# A minibinder against a Micrococcaceae protein phosphatase

The binder covers an exposed β-strand edge of a Micrococcaceae protein phosphatase, along with neighboring hydrophobic side chains, a basic patch and part of an acidic helix. All structures and outcomes here are computed, not measured, with each verdict resting on a predicted interface score.

Target: MNELNQVKDWDIKLNVGYASDRGLKRELNEDSLIAAEPIFAVADGMGGHEAGEVASGICVRTLGESSIIGQHAPQFSAADLEELLRTADEQIRAETGGRAGTTLSGVVLVEESGMPYWLFFNVGDSRTYRLSQGRFGQISVDHSEVQELVDRGHITAAQAAGHPRRHVITRALGTGDDSEADYWLMPVEAGDRILICSDGLSTEVPEERIYALLGSVTDPQQAADALVQETLRCGARDNVTVVVVDAHGVDGDADLHTTAPRSNGAHDAEDSTLPGSDGNSTGTAVTEKEPR

Starting binder: GRGRRVYLILEFDRREDDPDADDDFGGYVRFVMDLGELRSLEEVYELVSDTIRKVRRRTDLSEEELEELFRFLLSVISAWYEERIRRR

Computed backbone of the complex, before any changes:
């Protein structure tokens, strides 16, 4: 009976920005991104002889072919997403012969039990962070050797950043090795800002500085551009790619949800005043990412 | 590590006198519920009850708000669990 849509009690509008740059030291940009509602993600390709950009590109193209593209908060479970990622893994392997792979980190806006959620996902060492009301932190957990050392208490998170093996990942799509993702559900709050990035950002720019930029730059496209520019200023030794997703409540939505699972009351969003974010996120295929 | 891990995350403002505060970290507390190991609706109930106990301890939610959270968590996690059983 609640299929209605008997007047949604929540209404969340997304604004999106993204940017990608080859950086100052790499010959190719092997990162790819998707910013096509409801799916937002970054894939960091790896593999010799240009194959990494093929792997990351296949990955985001496969996500962009999902039937949920263009839907606002569809019912889409972690199991549904797992199947989509398995398809991406298989397509990468088929086209590259297992010689290339990619990380993948991102979020899907979904509806669960009548309310909007972020469904985060991660394979590898790209990352997804959330900024909300002054709270900033990584949601994803890196699939890396140093992360395993941190989890076991052998080193601190600070020691991991400078560790000699900091670039060794333990999972990826497309290579035939362990490709299983982790998934997190989290209620959407109005005012959420999600940052998705390849490790080119996190290895060059301190987390405190990332937080400051995200918190001070209101427009998500300007925030994405600022993060890439900061990375270039810090040396940009790797490809850098970011996606910034803002969730905004629609007027009149707030009075009941600060104590329940943190979602705003919904309002019918007939006015998608999204003036064309710089990447048409609705119905747009991911091939809009451009190497630099 | 070969398992698929599915988690539900909640964040709340930390109560001013949080007894478990290690550091002055941002005034927030995060609760992470591992949904991947649930084997029965009884375990769902236990997970939700345990989570509510932890939230009561570390946040300023009222008893009414905790009851609403309990019902919400029970509904969401039970639905997830039952969907997973159907896919077996």
């Amino acid at each position: 009976m609640n299929e209605l849509n008997q007047v949604k009690d929540w209404d969340i509008k997304l604004n999106v920005g993204y940017a990608s740059d080859r950086g100052l030291k790499r010959e190719l940009n092997e990162d790819s991104l998707i910013a096509a509602e409801p799916i937002f993600a970054v894939a960091d390709g790896m593999g010799g002889h240009e194959a990494g950009e093929v792997a990351s590109g296949i990955c985001v193209r496969t996500l962009g072919e999902s039937s949920i593209i263009g839907q606002h908060a569809p019912q889409f479970s972690a199991a549904d997403l797992e199947e989509l990622l398995r398809t991406a893994d298989e397509q990468i392997r088929a086209e590259t012969g297992g010689r290339a792979g990619t990380t993948l980190s991102g979020v899907v806006l979904v509806e669960e039990s009548g309310m909007p959620y972020w469904l985060f996902f991660n394979v590898g060492d790209s990352r997804t962070y959330r900024l909300s009301q002054g709270r900033f932190g990584q949601i994803s957990v890196d699939h890396s050797e140093v992360q395993e050392l941190v989890d076991r208490g052998h080193i601190t998170a600070a020691q991991a950043a400078g560790h000699p093996r900091r670039h060794v990942i333990t999972r990826a799509l497309g290579t035939g090795d362990d490709s299983e993702a982790d998934y997190w559900l989290m209620p959407v709050e109005a005012g959420d800002r999600i940052l998705i990035c390849s490790d080119g950002l996190s290895t060059e720019v301190p987390e405190e500085r990332i937080y400051a930029l995200l918190g001070s730059v209101t427009d998500p496209q300007q925030a994405a551009d600022a993060l890439v520019q900061e990375t270039l200023r810090c040396g940009a030794r790797d490809n850098v790619t970011v996606v910034v997703v803002d969730a905004h409540g629609v007027d009149g939505d707030a009075d009941l949800h600060t104590t329940a699972p943190r979602s705003n009351g919904a309002h019918d969003a007939e006015d998608s005043t999204l003036p064309g974010s710089d990447g048409n996120s609705t119905g747009t295929a991911v091939t809009e990412k451009e190497p630099r | 590590g070969r398992g698929r891990r599915v988690y539900l995350i909640l964040e709340f403002d930390r109560r001013e006198d949080d007894p478990d505060a290690d550091d002055d970290f941002g005034g927030y507390v995060r609760f992470v519920m591992d949904l991947g190991e649930l084997r029965s609706l009884e375990e769902v109930y236990e997970l939700v009850s345990d989570t509510i106990r932890k939230v009561r301890r570390r946040t300023d939610l009222s008893e009414e708000e905790l009851e609403e959270l309990f019902r919400f968590l029970l509904s969401v996690i039970s639905a997830w669990y039952e969907e997973r059983i159907r896919r077996r």

In the starting design, our first incumbent, the binder's first strand pairs with the backbone of target Tyr183 and Leu185.

## 1. Positions 12 and 76

This mutant has asparagine in place of Phe12 and aspartate in place of Val76. Phe12 grazes target Arg135, and Val76 grazes target Glu112, Ser113 and Tyr117. It is far inferior by the score, with no reliable pose. Either polar swap may disrupt the binder's core.

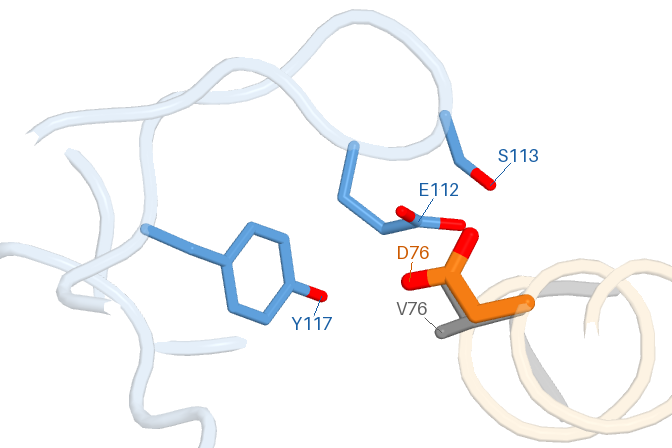
Aspartate (orange) in place of Val76 (gray), overlaid on the earlier pose beside target Glu112, Ser113 and Tyr117 (blue). Dashes in these pictures mark polar contacts in a single prediction; the text follows the consensus of the predictions, so the two can differ.

## 2. Position 83

Lysine goes in place of Glu83, a second-helix residue that hydrogen-bonds to target Ser77 near the like-charged Asp80. The score is about unchanged. Lysine forms a salt bridge with target Glu112, apparently to little benefit, and the incumbent stays.

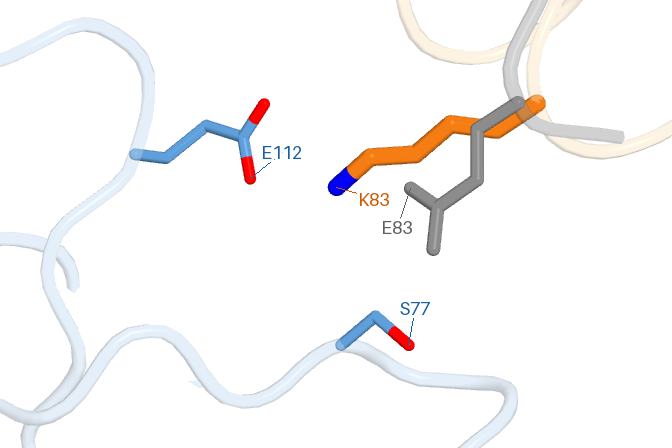
Lysine in place of Glu83, with target Ser77 and Glu112.

## 3. Positions 65 and 68

Glutamine in place of Glu65 and asparagine in place of Glu68 neutralize second-helix residues that lack stable target contacts. The mutant roughly ties with the incumbent. Neither amide engages the target, suggesting these charges matter little.

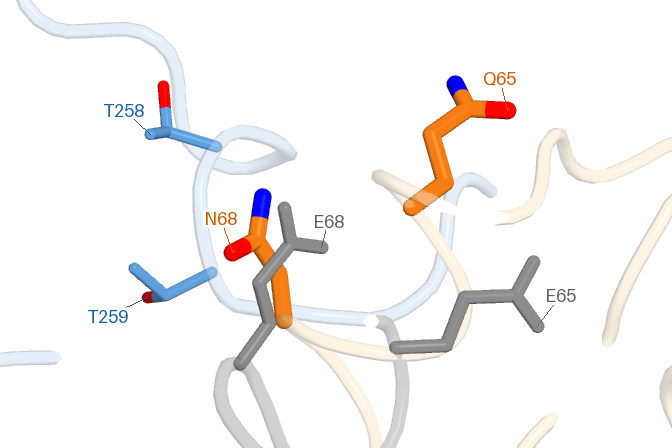
Glutamine and asparagine in place of Glu65 and Glu68, with target Thr258 and Thr259.

## 4. Position 72

On the second helix, histidine goes in place of Phe72, which rests against target Tyr117. By the score this mutant is far superior, and it becomes the incumbent. Histidine hydrogen-bonds to target Tyr117 and contacts Ser113 and Met115, while binder Ser75 gains a hydrogen bond to target Ser113. A polar ring probably suits this partly polar patch because it can both pack and bond.

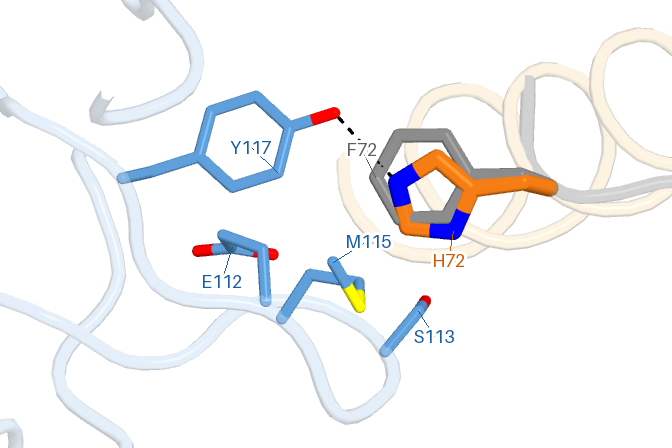
Histidine in place of Phe72, the old binder overlaid on the new pose, with target Ser113, Met115 and Tyr117.

## 5. Positions 5 and 6

The first strand takes tyrosine in place of Arg5 and isoleucine in place of Val6. Both old residues contact target Tyr183, and Arg5 also engages target Asp151 and Asp182. The mutant is inferior by the score. Strand pairing survives, but the salt bridge to Asp151 disappears, a plausible cause that the paired swaps cannot isolate.

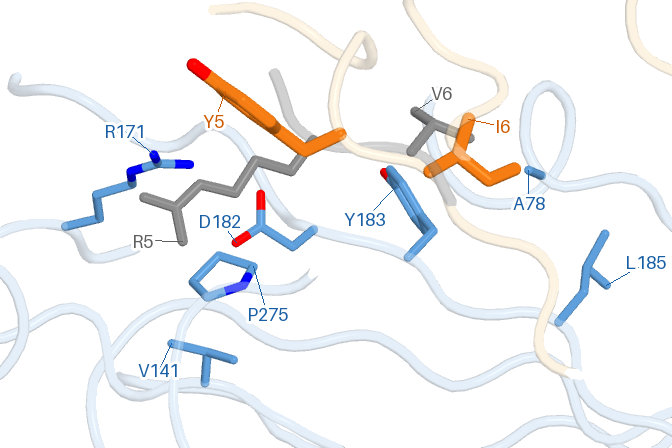
Tyrosine and isoleucine in place of Arg5 and Val6, with target Asp182 and Tyr183.

## 6. Positions 3 and 30

Glutamate goes in place of Gly3, whose loop backbone bonds to target Arg171, and tyrosine in place of second-strand Arg30, near target Arg130. The score rates the pair inferior. Tyrosine hydrogen-bonds to target Arg135 and touches Pro275, but losing the loop's bond may outweigh those gains.

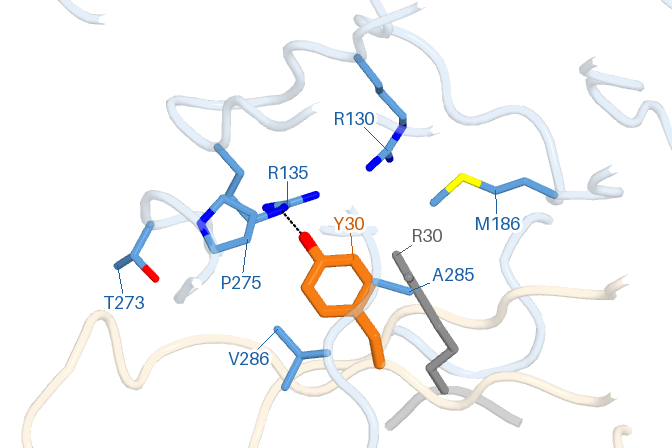
Tyrosine in place of Arg30, with target Arg130, Arg135 and Pro275.

## 7. Positions 7 and 58

This mutant carries glutamine in place of Tyr7 and leucine in place of Arg58. Tyr7 pairs with the target strand and lies against its Trp184, while first-helix Arg58 has no lasting contact. Superior by the score, the mutant becomes the incumbent. Glutamine keeps the pairing and packing and adds a hydrogen bond to Trp184, while leucine brushes target Val286 and Glu288. Either swap could account for the gain.

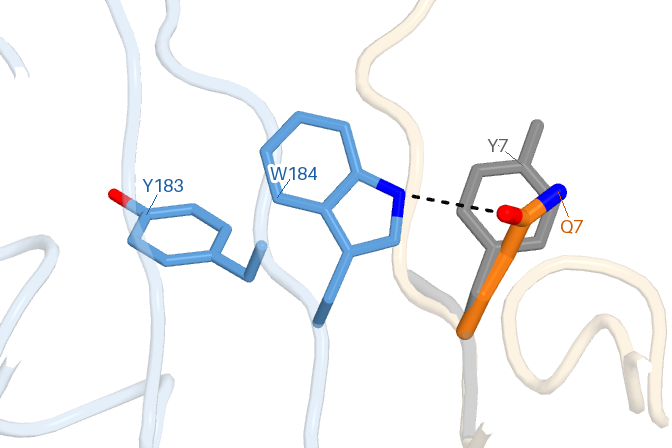
Glutamine in place of Tyr7, the old binder overlaid on the new pose, with target Tyr183 and Trp184.

## 8. Positions 11 and 67

Proline goes in place of first-strand Glu11, which salt-bridges to target Arg130, and valine in place of Glu67, which touches target Arg262. The result is far inferior by the score. Proline meets target Pro187 and Glu189, but both old contacts vanish, as does the second strand's pairing with target Thr287 and Lys289. Lacking both charge and an amide hydrogen, proline may unsettle the sheet.

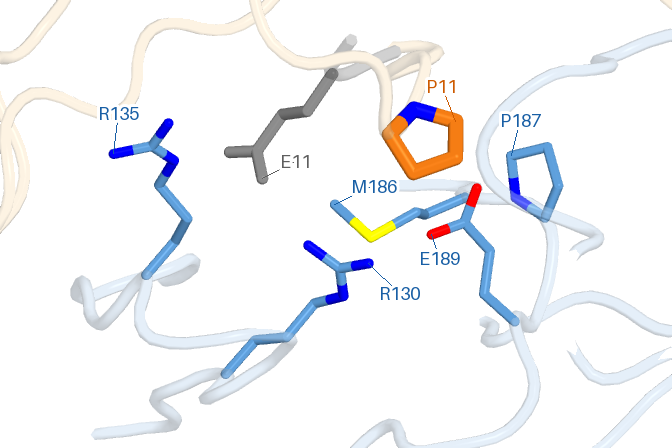
Proline in place of Glu11, with target Arg130, Pro187 and Glu189.

## 9. Positions 50 and 65

The helices take threonine in place of Asp50, which bonds to the backbone of target Thr284, and lysine in place of the unengaged Glu65. The score hardly moves. Threonine contacts target Thr282 and lysine target Arg262, perhaps an even trade.

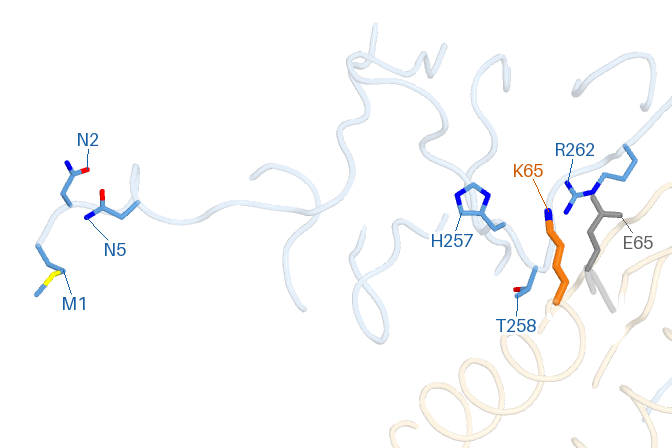
Lysine in place of Glu65, with target Thr258 and Arg262.

## 10. Positions 32 and 70

Leucine goes in place of Val32, whose backbone pairs with target Ala285, and isoleucine in place of Phe70, which makes no consistent target contact. This mutant is inferior by the score. Neither new residue holds the target, and the second strand loses its pairing there. Altered packing within the binder may displace that strand.

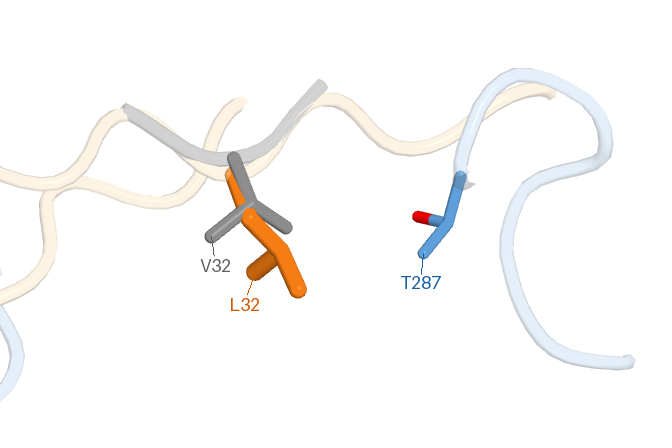
Leucine in place of Val32, the old binder overlaid on the new pose, with target Thr287.

## 11. Position 67

Aspartate in place of Glu67 shortens a second-helix side chain lying against target Arg262. Mutant and incumbent score about level. The contact is lost, so it seems dispensable, which points toward proline as the problem in mutant 8.

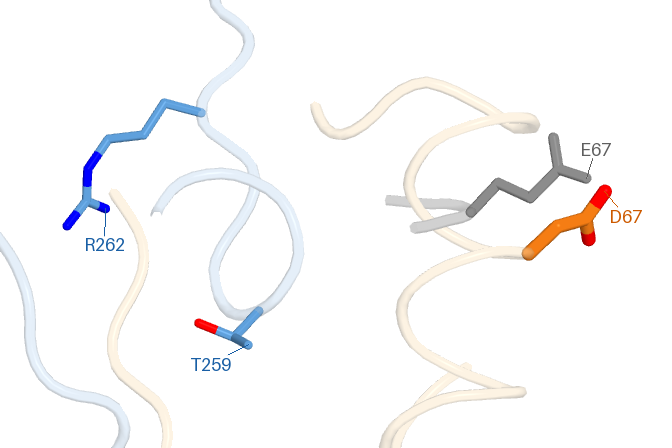
Aspartate in place of Glu67, with target Thr259 and Arg262.

## 12. Positions 13 and 28

The strands take glutamate in place of Asp13, which salt-bridges to target Arg135, and arginine in place of Tyr28, which contacts target Arg135 and Lys289. The score stays much the same. The new arginine bridges to target Glu189, possibly offsetting the lost salt bridge and second-strand backbone bonds.

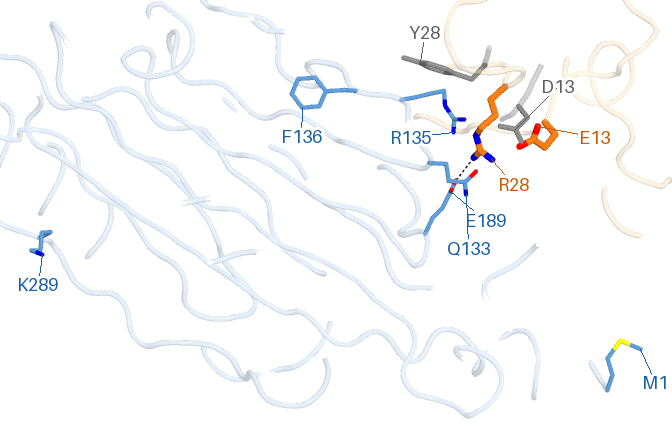
Glutamate and arginine in place of Asp13 and Tyr28, with target Arg135, Glu189 and Lys289.

## 13. Positions 11 and 75

Methionine goes in place of Glu11, the partner of target Arg130, and histidine in place of Ser75, which hydrogen-bonds to target Ser113. By the score, the mutant is inferior. Histidine preserves that bond, while methionine touches target Met186 but forms no salt bridge. Together with mutant 8, this suggests the charge at position 11 matters, though neither isolates it.

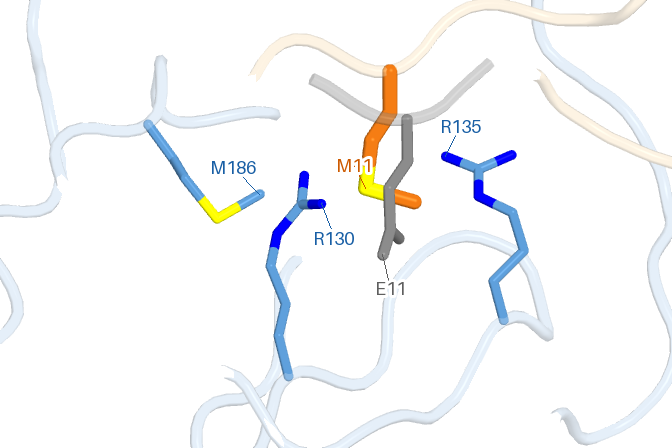
Methionine in place of Glu11, with target Arg130, Arg135 and Met186.

## 14. Position 87

At the second helix's end, threonine goes in place of Arg87, which contacts target Ala79 and salt-bridges to Asp80. The score is essentially unchanged. Threonine only skims Ala79, so the bridge probably contributes little.

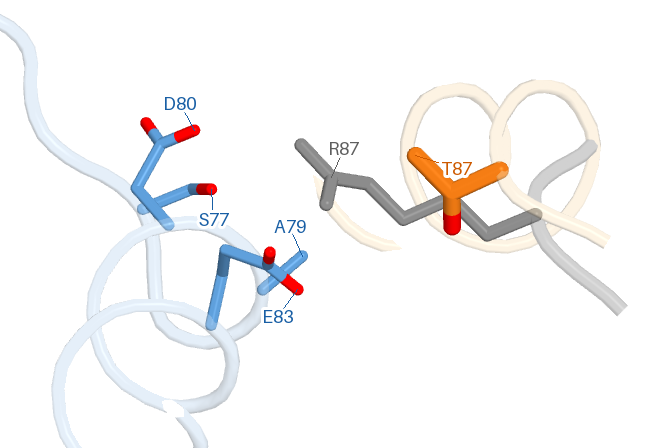
Threonine in place of Arg87, with target Ala79 and Asp80.

## 15. Positions 2 and 72

Tyrosine goes in place of loop residue Arg2, near target Arg171, and phenylalanine in place of His72, which hydrogen-bonds to target Tyr117. The score finds this mutant far inferior. The new tyrosine scarcely reaches Arg171, and phenylalanine keeps the packing without the bond. This mirrors mutant 4 and supports a role for that hydrogen bond.

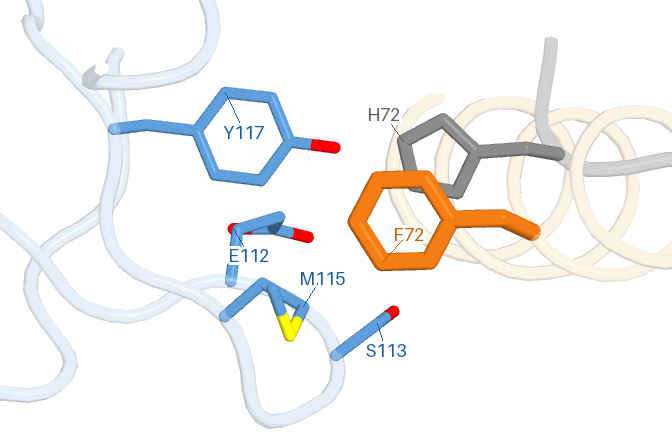
Phenylalanine in place of His72, with target Met115 and Tyr117.

## 16. Positions 13 and 84

Proline goes in place of Asp13, the partner of target Arg135, and phenylalanine in place of second-helix Arg84, which has no stable contact. The mutant is superior by the score and becomes the incumbent. Proline gives up the salt bridge, while phenylalanine settles against target Ala78, Ala79, Glu82 and Tyr183. Covering this largely nonpolar patch is a likely benefit, although neither swap is tested alone.

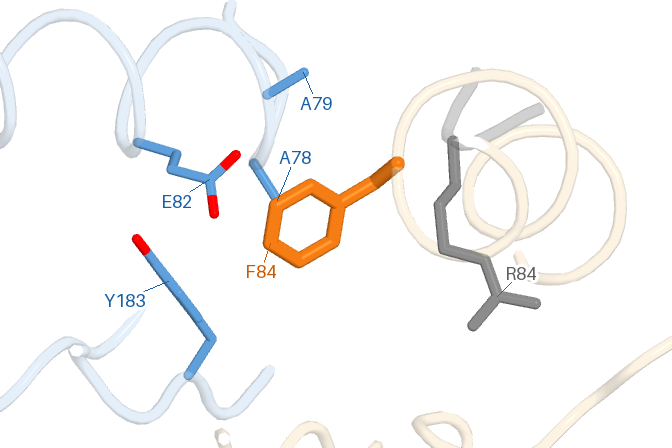
Phenylalanine in place of Arg84, with target Ala78, Ala79, Glu82 and Tyr183.

## What the predictions favor

The best design is mutant 16, far superior to the start by the score. It carries Gln7, Pro13, Leu58, His72 and Phe84, and its interface is confidently predicted.

Final binder: GRGRRVQLILEFPRREDDPDADDDFGGYVRFVMDLGELRSLEEVYELVSDTIRKVRRLTDLSEEELEELFRHLLSVISAWYEEFIRRR

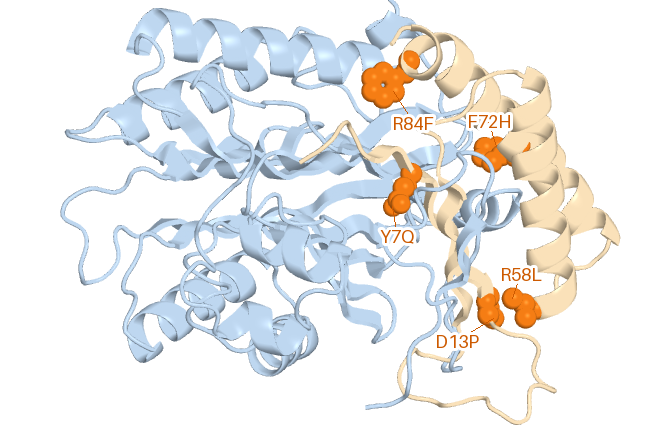
The final complex, target pale blue and binder pale orange, with side chains that differ from the start as orange spheres.

The predictions favor a binder that pairs backbones along two edges: positions 5, 7 and 9 with target Tyr183 and Leu185, and positions 30 and 32 with target Thr287 and Ala285. The best-supported side chain is histidine at 72, bonding to target Tyr117.

Other preferences are less certain, since they rest on paired swaps and shifting poses. The models favor glycine at 3, a positive charge at 5 near target Asp182, an amide at 7 beside target Trp184, and an acid at 11 facing target Arg130 and Arg135. They also favor leucine at 58 against target Val286 and an aromatic ring at 84 over target Ala78 and Tyr183.

Binder positions 65, 68, 83 and 87 tolerate the charge changes tried, without gain. The predictions argue against phenylalanine at 72, against proline or methionine at 11, and against disturbing the likely structural residues Phe12, Val32, Phe70 and Val76.